User: The target is the bacterial phosphohistidine phosphatase SixA: MVVLVQHGKAKSEEEDPERGLKDEGFYETEKVARFLQNILKPSKIFCSMKKRAVQTAEVIAKILGGEIEKLDYINPLDDPKKVLPLCDESQEKVFVIVGHLPHLANLLKELTGSDCVSLKYSSFCALDKIEGKWKILWFITPDIINSSDFHSKFKKNF

The starting binder is a nanobody: QVQLVESGGGLVQAGGSLRLSCAVSGRTVSRYNVGWFRQAPGKEREFVATIIPNSDFALYADSVKGRFTISRDTAKNMVFLQMNSLKIEDTALYYCAVLALLLSGGYFEVLSSDYWGQGTQVTVSS

Where does it sit?

Expert: Its CDR3 pairs backbone to backbone with the target strand from L137 to T141, and with target H151 and K153. CDR1 reaches target E92, D128 and I130, CDR2 meets F35 and I39, and the framework surrounds F158. Numbering is sequential along each chain, not an antibody scheme. All structures here are predicted, and every statement about binding is computed from them rather than measured.

User: What does N33R/S55P/S113R/D114K do to the nanobody?

Expert: Predicted binding is far weaker. In the parent sequence, N33 hydrogen-bonds to the backbone of target L137, S55 rests on I39, S113 grazes F158, and D114 forms a salt bridge with K135. The variant has no reliable pose. Placing lysine beside target K135 may cause repulsion, but no single mutation can be blamed.

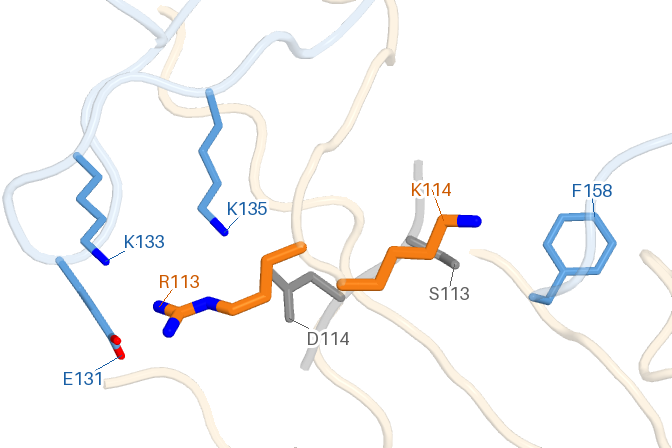
D114K and S113R are laid onto the parent pose near target K135 and F158, with old side chains gray, new ones orange and target residues blue. Throughout, dashed lines are the polar contacts of just the one model drawn; the text goes by what most predictions agree on, which may be fewer bonds.

User: And L103P?

Expert: It is predicted to be strongly deleterious. L103 lies against target F35, I140 and F150 while its backbone bonds to F139 and T141. The variant cannot be placed with confidence; proline lacks an amide hydrogen, so it probably disrupts that strand pairing.

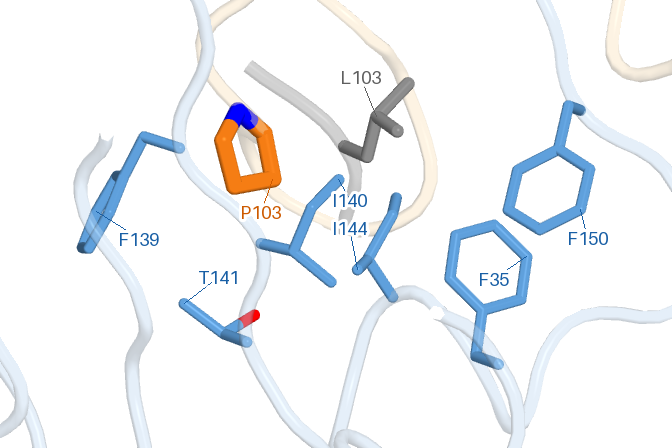
L103P is shown with target F35, F139, I140, T141 and F150.

User: What about S113Y?

Expert: This variant is a much poorer predicted binder. Serine only brushes target F158, and tyrosine yields no dependable pose. There may be too little room for a ring.

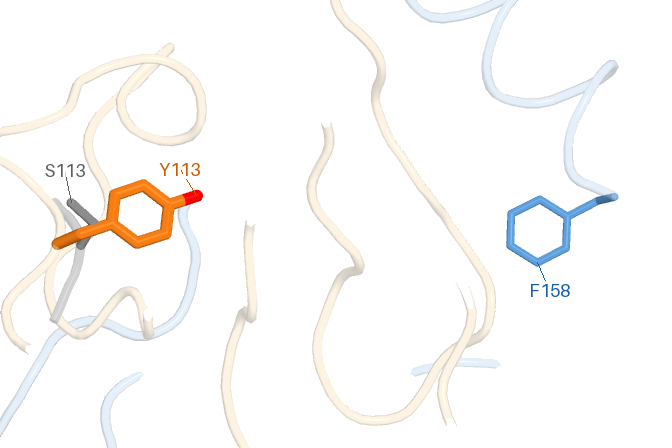
S113Y is shown beside target F158.

User: How does P53A fare?

Expert: It is predicted to bind better and becomes the parent sequence. Proline lightly touches target I39, and alanine adds only a faint contact with L137. Elsewhere, binder R27 gains a salt bridge to D128 and a hydrogen bond to the K129 backbone. Removing proline may let the loops settle differently.

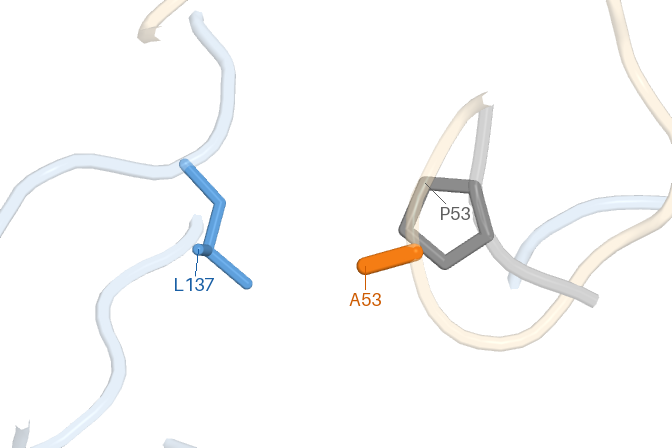
P53A is shown near target L137.

User: What happens with R31Y/I52Q/F57V/G105S?

Expert: The variant is predicted to bind far worse, with no trustworthy pose. In the parent sequence, R31 forms salt bridges with target E92 and D128, I52 skims I39 and W138, F57 covers F35, I39 and F150, and G105 bonds to the I145 backbone. Lost charge and lost aromatic surface could both contribute.

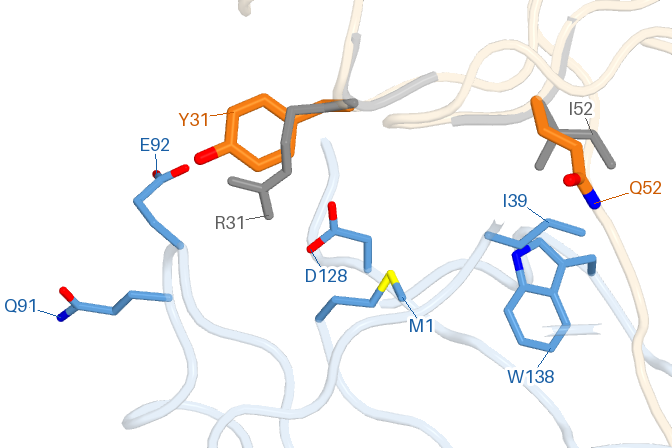
R31Y and I52Q are laid onto the parent pose near target I39, E92, D128 and W138.

User: And G105S alone?

Expert: Predicted binding is weaker. The backbone bond to target I145 disappears, leaving serine in marginal contact with D143 and I144. Glycine probably permits a loop shape that serine disfavors.

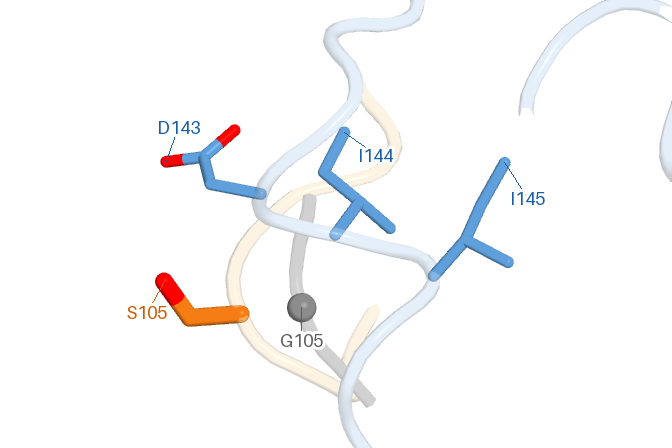
G105S is shown with target D143, I144 and I145.

User: What does L103F do?

Expert: It is predicted to be beneficial, and joins P53A in the parent sequence. Phenylalanine keeps leucine's contacts with target F35, I140 and F150, preserves the strand pairing, and adds a hydrogen bond from its backbone to T141. The larger ring plausibly fills this hydrophobic patch more completely.

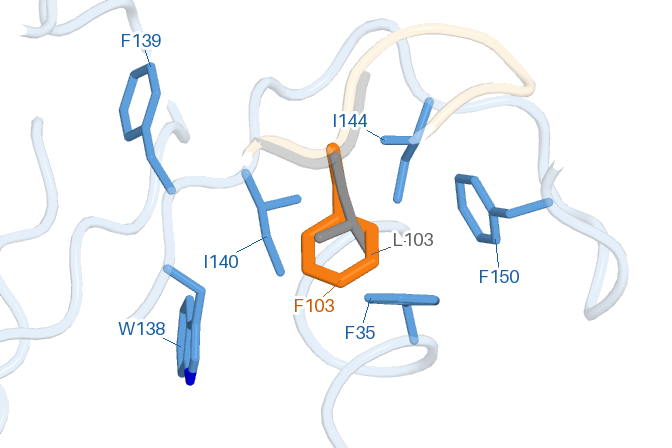
L103F is shown among target F35, W138, I140 and F150.

User: How about Y107G?

Expert: Predicted binding is about the same, so the parent sequence stays. Tyrosine leans on target H151 and K153, whereas glycine scarcely reaches F150 and H151. Binder V110 gains contact with F154 and a backbone bond to K155, which may offset the loss.

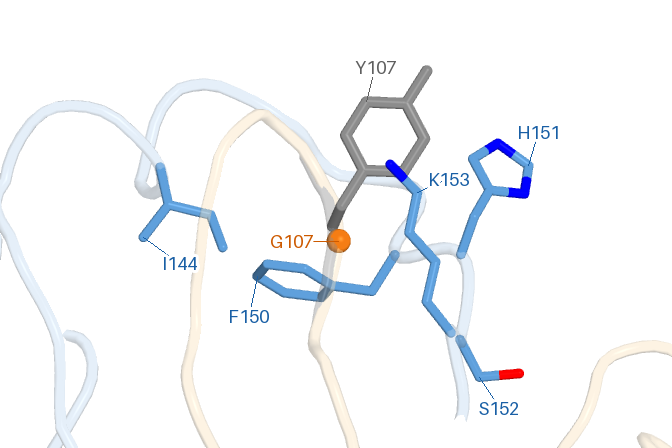
Y107G is shown with target F150, H151 and K153.

User: And S113A?

Expert: It is predicted to be neutral and is not kept. Alanine sits more snugly against target F158 than serine does, without evident benefit. Alongside S113Y, this suggests that small side chains fit here.

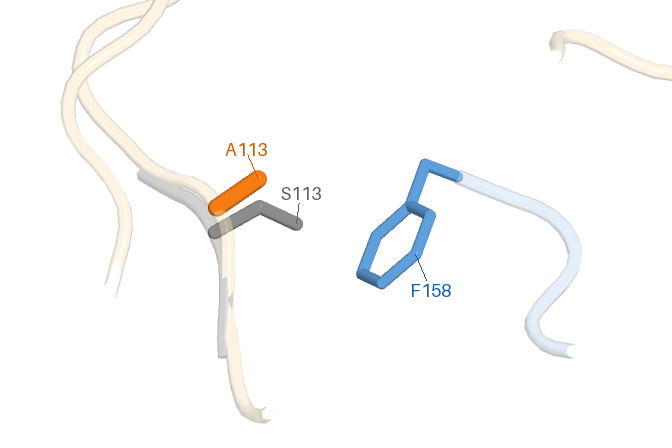
S113A is shown beside target F158.

User: What comes of Y32V/A100H/F103M/S113N?

Expert: The variant is a poorer predicted binder. V32 retains contact with target I130, H100 gains packing against K135 and I136, and N113 presses on F158. However, M103 loses target F35 and the bonds to T141, while binder G105 and F108 each lose a backbone bond. The weakened pairing may outweigh the added packing, though the mutations are not separated.

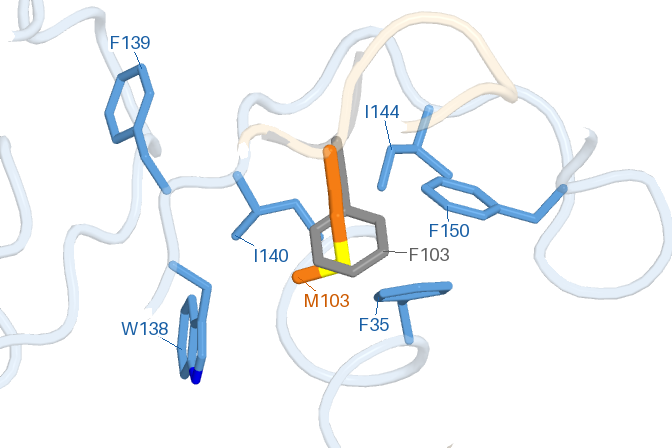
F103M is shown among target F35, W138, I140 and F150.

User: What about I52V?

Expert: Predicted binding is essentially unchanged, and I52 stays. Either side chain only skims target I39 and W138, so trimming one carbon presumably costs little.

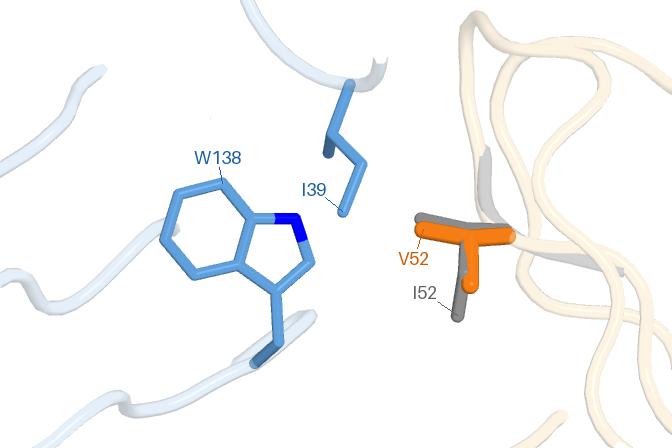
I52V is shown near target I39 and W138.

User: How does F103Y/Y107V/L111A/Y115F fare?

Expert: It is predicted to bind much worse, and the pose shifts. Y103 keeps the strand pairing but leaves target F35 and F150, hydrogen-bonding to the backbone from I144 to N146. V107 loses target K153, A111 remains peripheral, and F115 loses the hydrogen bond to E131. The hydroxyl at 103 may favor polar partners over the hydrophobic patch, but its effect is not isolated.

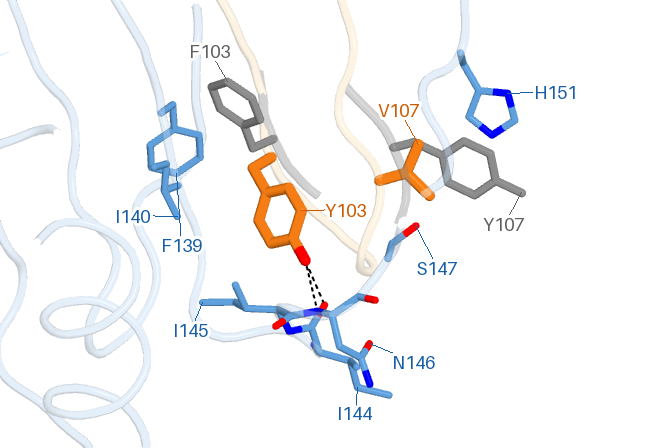
F103Y and Y107V are shown with target I140, I144, I145, N146 and H151.

User: And F103Y/F108W/D114I/Y115E?

Expert: This combination is predicted to be deleterious, again with a shifted pose. Y103 loses target F35, while W108 moves from F150, H151 and S152 onto F35, I39, I140 and F154. I114 gives up the salt bridge to target K135, and E115 no longer holds I130 or E131, perhaps repelled by the latter. Any of these could matter.

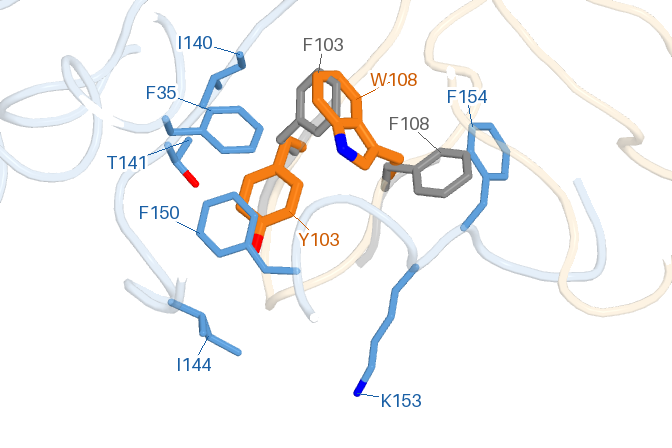
F103Y and F108W are shown with target F35, I140, F150 and F154.

User: What does L111Y do?

Expert: It is predicted to bind about as well, and is not carried forward. Leucine hardly reaches target V117 and K155, while tyrosine lies against K155 and N157. Binder R27 meanwhile loses its bonds to D128 and K129, possibly cancelling the gain.

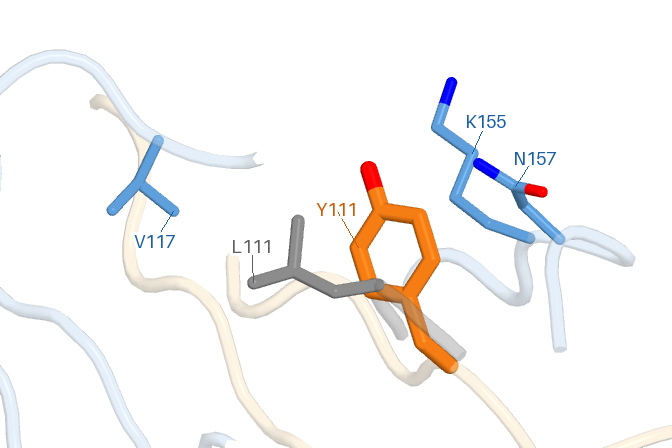
L111Y is shown with target V117, K155 and N157.

User: What about Y32L/L99V/G106T/Y107G?

Expert: Predicted binding is stronger, making this the parent sequence. L32 keeps contact with target I130, and V99, like leucine, just grazes L137. T106 trades glycine's backbone bond to target H151 for packing against I145, while G107 gives up tyrosine's packing on H151 and K153. Binder F103 gains W138 but loses F150. Since Y107G alone is neutral, the gain probably needs one or more of the other mutations, but which is unresolved.

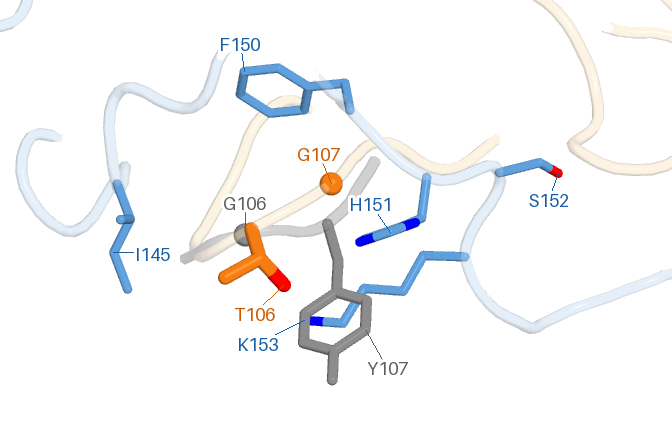
G106T and Y107G are shown with target I145, F150, H151 and K153.

User: Which design is best overall?

Expert: The one carrying Y32L/P53A/L99V/L103F/G106T/Y107G, a far better predicted binder than the start, with a confidently modelled interface: QVQLVESGGGLVQAGGSLRLSCAVSGRTVSRLNVGWFRQAPGKEREFVATIIANSDFALYADSVKGRFTISRDTAKNMVFLQMNSLKIEDTALYYCAVVALLFSGTGFEVLSSDYWGQGTQVTVSS

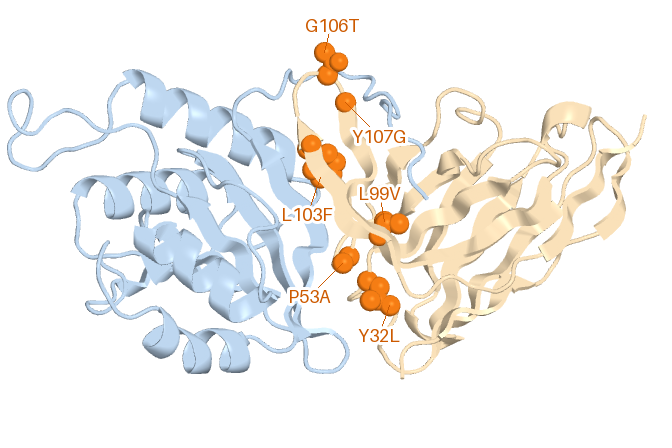
The final complex shows the target in pale blue and the binder in pale orange, with side chains that differ from the start as orange spheres.

User: What does this target want from a binder?

Expert: The predictions favor a CDR3 that pairs with the target backbone: binder 101 and 103 with L137, F139 and T141, glycine 105 with I145, and F108 with H151 and K153. At 103 they prefer phenylalanine to leucine against target F35 and I140, and at 53 alanine to proline. Around this core, the best design keeps R27 and R31 near target D128, D114 against K135, Y115 on I130 and E131, and framework aromatics around F158. Binder L32, V99, T106 and G107 are favored as a set.

The predictions disfavor proline at 103, serine at 105 and tyrosine at 113, where a small residue suffices. Tyrosine or methionine at 103, and removing the original charges at 31 or 114, also look unfavorable, though that evidence comes only from combined mutations.